Student: The target is a FimD/PapC C-terminal domain-containing protein from Providencia, possibly just one domain of it. Its sequence is MQYTSGNKGFVIVRLKQGNYPPFGASIQNEKGRELGIVGDNGLAYIAGFNIGETLHVKWNGTPQCQIEIPQKIELNQDLLLPCDFKRIK

The starting binder is an antibody Fv, with its heavy chain (HC) and light chain (LC) each numbered sequentially: VH: QVQLVESGGGVVQPGRSLRLSCAASGFTFSDYNMHWVRQAPGKGLEWVALIRPDEDEKYYSDSVKGRFTISRDNSKNTLYLQLKSLRPDDTAVYYCVGELVKLGEDYVQHWGQGTLVTVSS VL: DIQMTQSPSSLSASIGDRVTITCRASRHIYNDLNWYQHKPGRAPKLLIYEASNLQAGVPSRFSGSGSGTDFTFTISSLQPEDFATYYCQQDSWSTSAFGGGTKVDIK

Co-folded model of the target and the binder:
Amino acid sequence: MQYTSGNKGFVIVRLKQGNYPPFGASIQNEKGRELGIVGDNGLAYIAGFNIGETLHVKWNGTPQCQIEIPQKIELNQDLLLPCDFKRIK
Amino acid sequence: QVQLVESGGGVVQPGRSLRLSCAASGFTFSDYNMHWVRQAPGKGLEWVALIRPDEDEKYYSDSVKGRFTISRDNSKNTLYLQLKSLRPDDTAVYYCVGELVKLGEDYVQHWGQGTLVTVSS
Amino acid sequence: DIQMTQSPSSLSASIGDRVTITCRASRHIYNDLNWYQHKPGRAPKLLIYEASNLQAGVPSRFSGSGSGTDFTFTISSLQPEDFATYYCQQDSWSTSAFGGGTKVDIK
Repeated sequence: MQYTSGNKGFVIVRLKQGNYPPFGASIQNEKGRELGIVGDNGLAYIAGFNIGETLHVKWNGTPQCQIEIPQKIELNQDLLLPCDFKRIK
Repeated sequence: QVQLVESGGGVVQPGRSLRLSCAASGFTFSDYNMHWVRQAPGKGLEWVALIRPDEDEKYYSDSVKGRFTISRDNSKNTLYLQLKSLRPDDTAVYYCVGELVKLGEDYVQHWGQGTLVTVSS
Repeated sequence: DIQMTQSPSSLSASIGDRVTITCRASRHIYNDLNWYQHKPGRAPKLLIYEASNLQAGVPSRFSGSGSGTDFTFTISSLQPEDFATYYCQQDSWSTSAFGGGTKVDIK
């Protein structure tokens, strides 16, 4: 077992307006470790996260939005996680 | 000369509404993110809301979400804040703030002097 | 919303002292942190943006450092005009937030 806390599962990463990140967007923890990659329709398998952790979703070489792993995970359902955009400056 | 001038503050009863305005001059308004920031008497600064230059992308603090509406009219160089369902803890000086978003420029902010909203029975 | 914990809430210092104020974000905000000075009856004044960049016209005795979640603001030699309340502000994600403020009084 190579994962820290052992948490793993499928999530759906959803953007504002109902869109999804591009296919291949990287889901990383705040230390920059990739925990998963976004596939079709925002679906991602992620592993090695902690409950309540914030993960960064990156494409085009920079963080584009962030998701929060909820404190309570419901069994037998994919988690729909809204992705909060990073402000453009 | 750069100016941001807030108006529309006053004394209102709880549950009533107000509309604040902020007239901008001396800069290219449509290049700026526009914010409202407030300070209640004896309290710290509180960020309230943001609207981007495109007039559509808006964000609110949790304390005002659902009650306040930010808007802007780039043709009139004016920022607005519609305050609905006012509570005594909305009593504050409300500041208009401009934040330049033009690529390749130094970071620039402009602040108004504020308008006082008092919510009291 | 991201919470900004600013410390201390108040301090007293003498002219010439080095003053240090800290700010901690509840989530990672990169270097997207601003520092403001606020005097009664006036609008807040931006001093530092992006954690460490001095705003034009701001004296060099003001400085900032940090990234991620932990940030520090320093006045290297306190001047009479520097007693005010100072605020940090994050502007990294869709919403923004100020710290609780630090009132700097001159002894």

Where does it sit on the target?

Tutor: All the structures and binding outcomes here come from computation, not measurement. The site includes the target's strand residues His56, Pro63, Cys65 and Gln66, and a loop containing Asp84, Phe85, Lys86, Arg87 and Lys89. The antibody meets them mainly through CDR-L1 and CDR-L3, with some heavy-chain contact at Arg87.

Student: With the starting design as the current lead, would a variant with LC R27K, D32N, D91S and S92L outcompete it?

Tutor: No, it is predicted to lose. In CDR-L1, Arg27 forms a salt bridge with the target's Glu68, and Asp32 pairs with its Lys86 and Lys89. In CDR-L3, Asp91 also pairs with Lys89, while Ser92 hydrogen-bonds to Lys86 and Arg87. The variant has no reliable pose, so its contacts are unknown. Removing acids that face lysines is a plausible cost, but no single edit can be blamed.

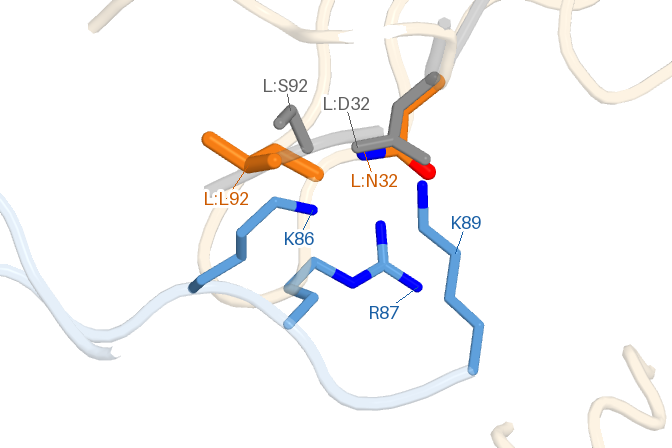
LC D32N and S92L overlaid on the lead's pose near target Lys86, Arg87 and Lys89, with old side chains gray, new ones orange and target residues blue. Dashes in these pictures mark polar contacts in a single prediction; the text follows the consensus of the predictions, so the two can differ.

Student: What do HC E99S, L103K and G104P do to complex formation?

Tutor: It is predicted to be disfavoured. All three lie in CDR-H3, where only Glu99 of the three has a steady contact, a salt bridge to the target's Arg87. Serine cannot supply that charge, and proline restricts a backbone that glycine leaves flexible. Either might explain why no clear complex emerges.

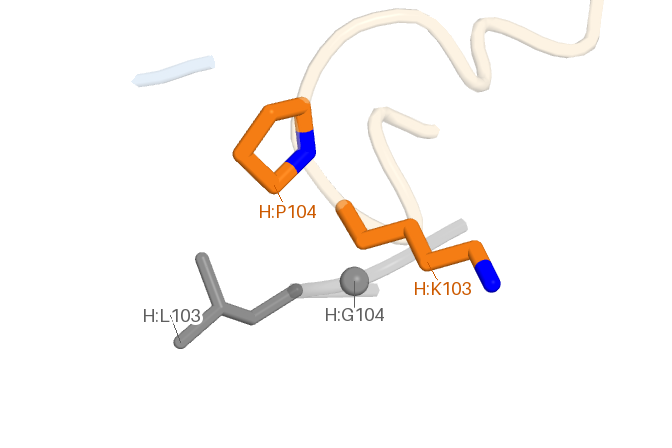
HC G104P and L103K overlaid on the lead's pose, with no target residue close enough to draw.

Student: Is HC Y59F with LC S92R, W93P and S94G an improvement or a regression?

Tutor: A predicted regression, with no dependable placement. HC Tyr59, in CDR-H2, only grazes the target's Lys16, but the LC edits rewrite the middle of CDR-L3. Trp93 lies against the target's His56, Cys65, Gln66, Phe85 and Lys86, and the flanking serines hydrogen-bond along the stretch from Asp84 to Arg87. Losing that broad ring and disturbing the backbone pairing probably both matter.

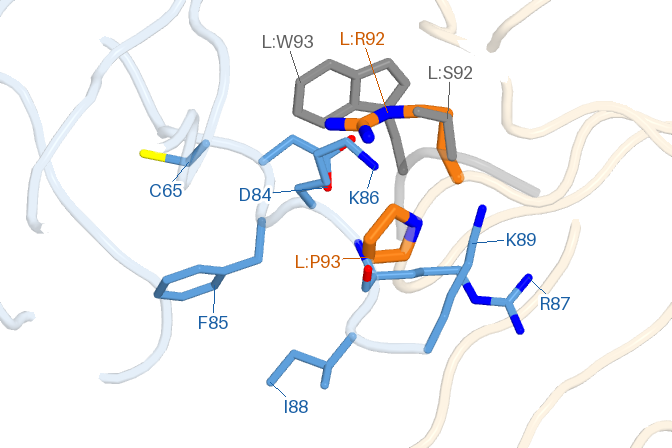
LC W93P and S92R overlaid on the lead's pose beside target Cys65 and the stretch from Asp84 to Lys89.

Student: Does HC N33D with LC Y30L and S94E help or hurt?

Tutor: It is expected to hurt, and the binding geometry becomes uncertain. HC Asn33, in CDR-H1, just brushes the target's Arg87. LC Tyr30, in CDR-L1, hydrogen-bonds to the target's His56 and rests against His56, Pro63 and Lys86. Leucine has neither its ring nor its hydroxyl. LC Ser94 hydrogen-bonds to the target's Asp84, which might repel a glutamate.

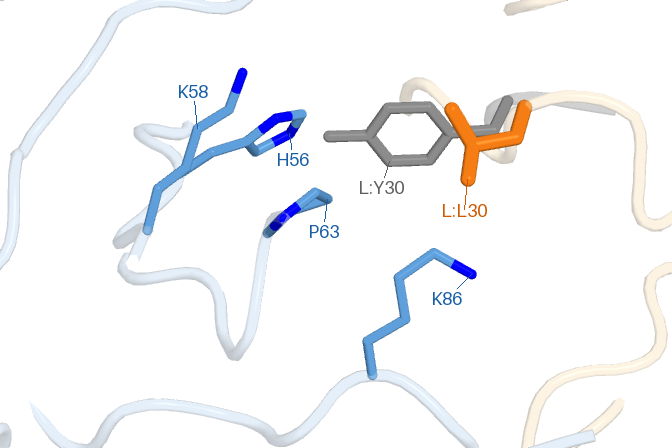
LC Y30L overlaid on the lead's pose among target His56, Lys58, Pro63 and Lys86.

Student: Tell me whether HC L50K with LC H28E and D91L leaves binding better or worse.

Tutor: Worse, by prediction, with no trustworthy pose. HC Leu50, in CDR-H2, lies against the target's Arg87, and LC His28, in CDR-L1, against its Glu30 and His56. The new lysine and glutamate could each face a like charge, while D91L removes the acid paired with the target's Lys89.

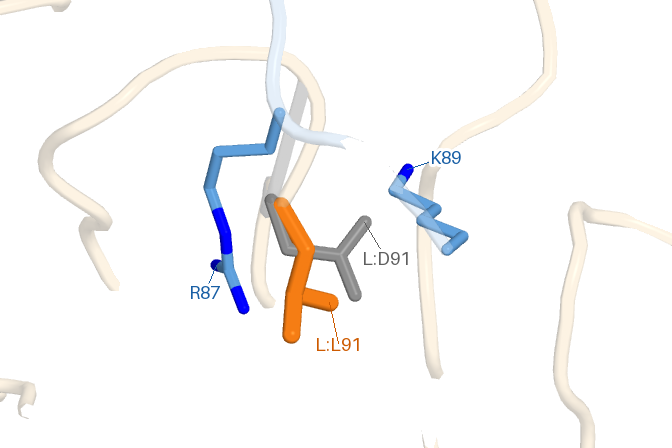
LC D91L overlaid on the lead's pose near target Arg87 and Lys89.

Student: Would HC R52M outcompete the current lead?

Tutor: Yes, it is predicted to, and it becomes the current lead. Arg52, in CDR-H2, only skims the target's Ile88, and methionine makes no steady contact. The gains are elsewhere: HC Tyr59 and LC Ser94 settle against the target's Phe85, and HC Val101 against its Lys89, although LC Asp32 loses its salt bridge to Lys89. Shedding a positive charge near this basic loop may let the antibody seat better.

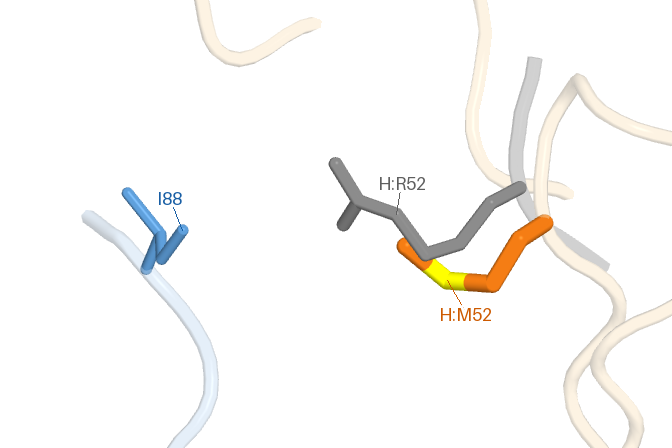
HC R52M beside target Ile88.

Student: How does LC Y30P affect complex formation?

Tutor: It is predicted to be strongly disfavoured, and no convincing pose remains. This lone edit removes the tyrosine that hydrogen-bonds to the target's His56 and packs against Pro63 and Lys86. Proline could also distort CDR-L1, so the cost may come from both side chain and backbone.

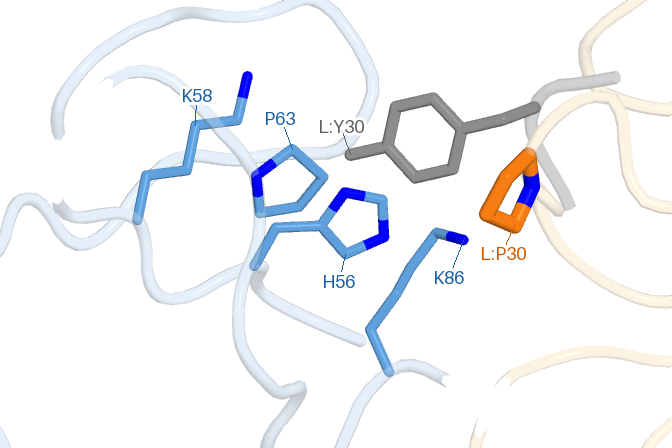
LC Y30P overlaid on the lead's pose among target His56, Lys58, Pro63 and Lys86.

Student: Are HC Y59S and Y107E with LC R27H an improvement or a regression?

Tutor: A large predicted regression. In the current lead, HC Tyr59 hydrogen-bonds to the target's Lys16 and rests on Phe85, LC Arg27 pairs with its Glu68, and HC Tyr107, in CDR-H3, has no steady contact. Serine is much smaller than tyrosine and histidine is mostly neutral, but without a reliable complex the cause stays open.

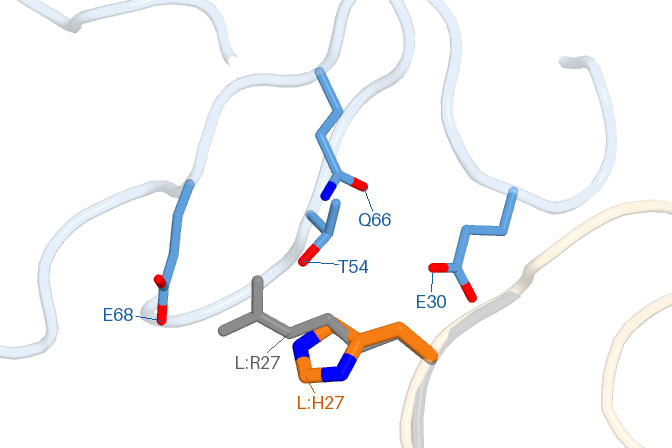
LC R27H overlaid on the lead's pose near target Glu30, Thr54, Gln66 and Glu68.

Student: Do HC E99S, L100S and Y107E help or hurt?

Tutor: They are expected to hurt badly, leaving the placement unresolved. Leu100 and Tyr107 have no lasting contact with the target, though they may support CDR-H3. The clearest suspect is again the loss of the charge pair between Glu99 and the target's Arg87.

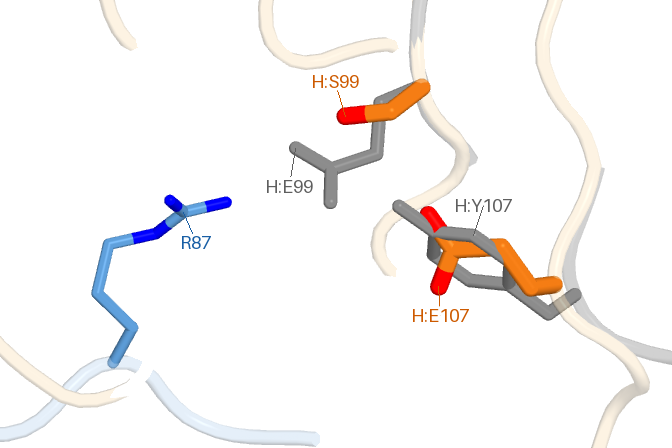
HC E99S and Y107E overlaid on the lead's pose, with target Arg87.

Student: Does HC E99T alone leave binding better or worse?

Tutor: Far worse in the prediction, with no secure pose. This isolates the position. Threonine is polar, but shorter and uncharged, so it cannot reproduce the salt bridge to the target's Arg87. That suggests the acid matters greatly, and it fits both variants carrying E99S.

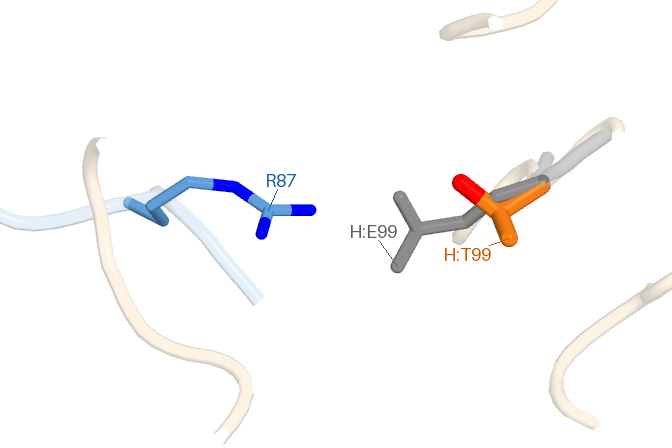
HC E99T overlaid on the lead's pose beside target Arg87.

Student: Would HC Y59S, L103K and Y107E with LC R27H outcompete the current lead?

Tutor: Yes, this variant is predicted to win, and all four edits carry forward. HC Ser59 gives up the hydrogen bond to the target's Lys16 and only grazes Phe85. LC His27 trades the salt bridge with the target's Glu68 for packing on Thr54. HC Lys103 brushes the target's Lys89, and HC Glu107 makes no steady contact. Elsewhere, HC Met52 now meets Phe85 and LC Ser94 adds a backbone hydrogen bond to Asp84, while HC Val101 leaves Lys89.

The same set without L103K fares far worse, so that edit makes the predicted difference in this background. Its faint contact does not explain why, and it also appears in the losing variant with E99S and G104P.

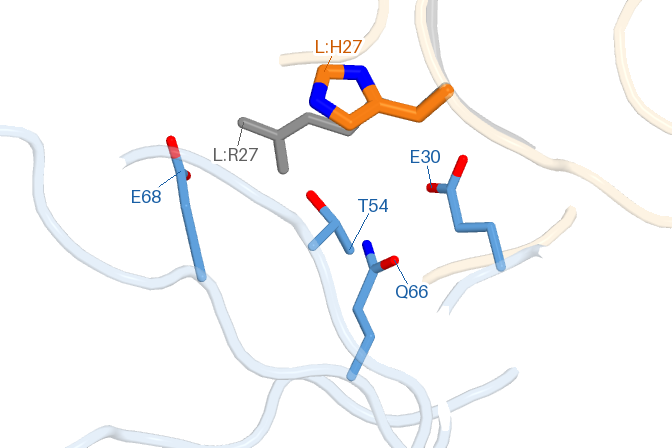
LC R27H near target Glu30, Thr54, Gln66 and Glu68.

Student: What happens to complex formation with HC L50Y and LC Y30L, D91E and S94R?

Tutor: It is predicted to be heavily disfavoured, with no well-defined complex. HC Leu50 touches the target's Arg87, and LC Ser94 fits against its Asp84 and Phe85, so larger residues may crowd both spots. D91E keeps the charge facing the target's Lys89 but changes its reach, and Y30L again removes the ring on His56. Their separate effects are unknown.

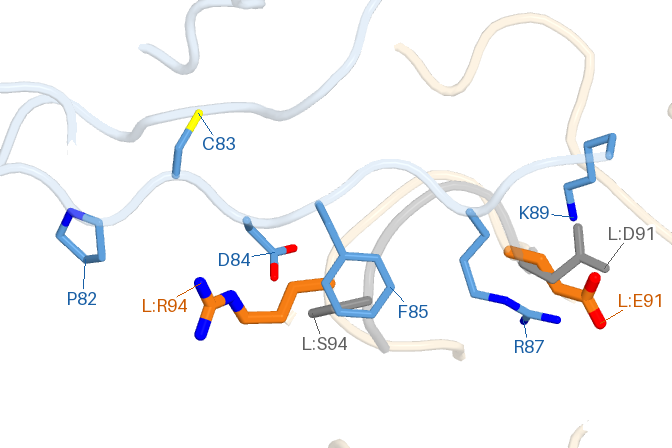
LC S94R and D91E overlaid on the lead's pose near target Asp84, Phe85, Arg87 and Lys89.

Student: Are HC N33H, P53A and G104S an improvement or a regression?

Tutor: A predicted improvement, giving a new current lead. His33 only skims the target's Arg87, as asparagine does. Positions 53 in CDR-H2 and 104 in CDR-H3 have no steady contact before or after, and HC Met52 loses its packing on the target's Phe85. The contacts do not account for the gain. Replacing proline and glycine may alter the loops' preferred shapes.

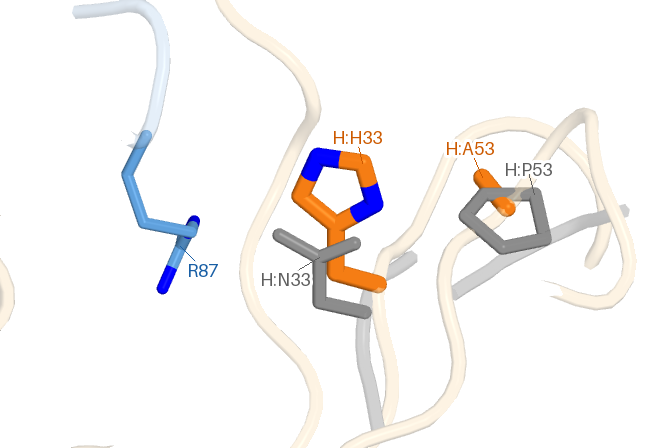
HC N33H and P53A, with target Arg87.

Student: Does HC E99N with LC Y30F and D32M help or hurt?

Tutor: It is expected to hurt greatly, and the antibody cannot be placed with confidence. HC Glu99 and LC Asp32 form salt bridges with the target's Arg87 and Lys86 respectively, and both replacements are neutral. Phenylalanine keeps the ring of LC Tyr30 but lacks its hydroxyl, the likely partner of the target's His56. Given E99T, losing Glu99 might be enough by itself.

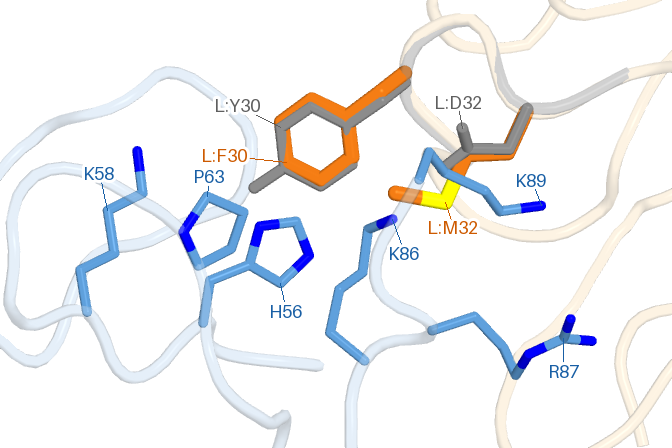
LC Y30F and D32M overlaid on the lead's pose near target His56, Pro63, Lys86 and Lys89.

Student: Tell me whether HC E57H with LC H28N and S94V makes binding better or worse.

Tutor: Much worse, as modelled, and the pose is uncertain. HC Glu57, in CDR-H2, forms a salt bridge with the target's Lys16, hydrogen-bonds to Gln17 and lies against Phe85. Histidine lacks its negative charge. H28N removes the ring resting on the target's Glu30 and His56, and S94V removes the hydroxyl facing Asp84. Any of these could contribute.

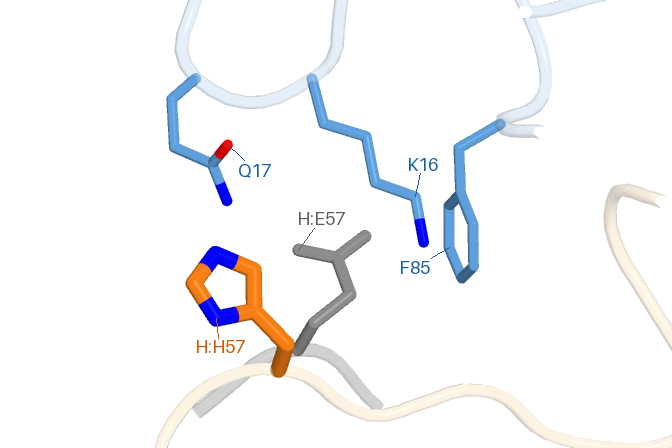
HC E57H overlaid on the lead's pose near target Lys16, Gln17 and Phe85.

Student: Which design is best overall?

Tutor: The one carrying HC N33H, R52M, P53A, Y59S, L103K, G104S and Y107E, with LC R27H. It is predicted to bind far better than the start, with moderate confidence in its interface. Its sequence is VH: QVQLVESGGGVVQPGRSLRLSCAASGFTFSDYHMHWVRQAPGKGLEWVALIMADEDEKSYSDSVKGRFTISRDNSKNTLYLQLKSLRPDDTAVYYCVGELVKKSEDEVQHWGQGTLVTVSS VL: DIQMTQSPSSLSASIGDRVTITCRASHHIYNDLNWYQHKPGRAPKLLIYEASNLQAGVPSRFSGSGSGTDFTFTISSLQPEDFATYYCQQDSWSTSAFGGGTKVDIK

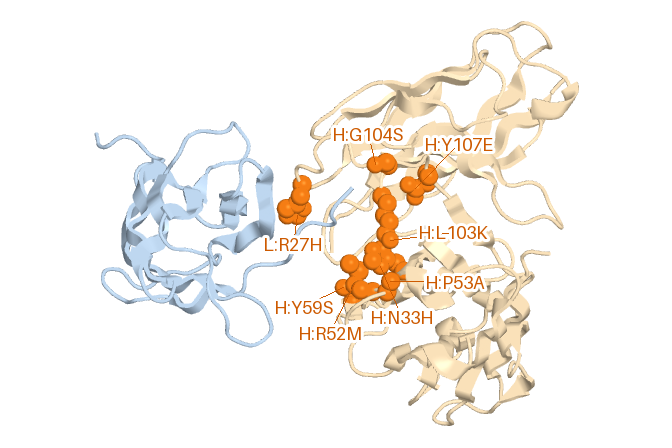
The whole final complex, with the target pale blue, the binder pale orange and side chains that differ from the start as orange spheres.

Student: So what does this target want from a binder?

Tutor: The predictions favour acids facing its basic residues: HC Glu99 for Arg87, LC Asp32 for Lys86, LC Asp91 for Lys89 and HC Glu57 for Lys16. They favour rings at LC His28, Tyr30 and Trp93 around the target's His56, small serines at LC 92 and 94 pairing with its loop from Asp84 to Arg87, and HC Leu50 against Arg87. Single edits support Glu99 and Tyr30; the rest is inferred from contacts and combined edits.

They argue against neutralising those acids, stripping those rings, or putting proline or added bulk into the contacting light-chain positions. The predicted gains come at the edges of the interface, notably from methionine replacing arginine at HC 52, and can depend on the accompanying edits, so they favour preserving the core and varying its surroundings.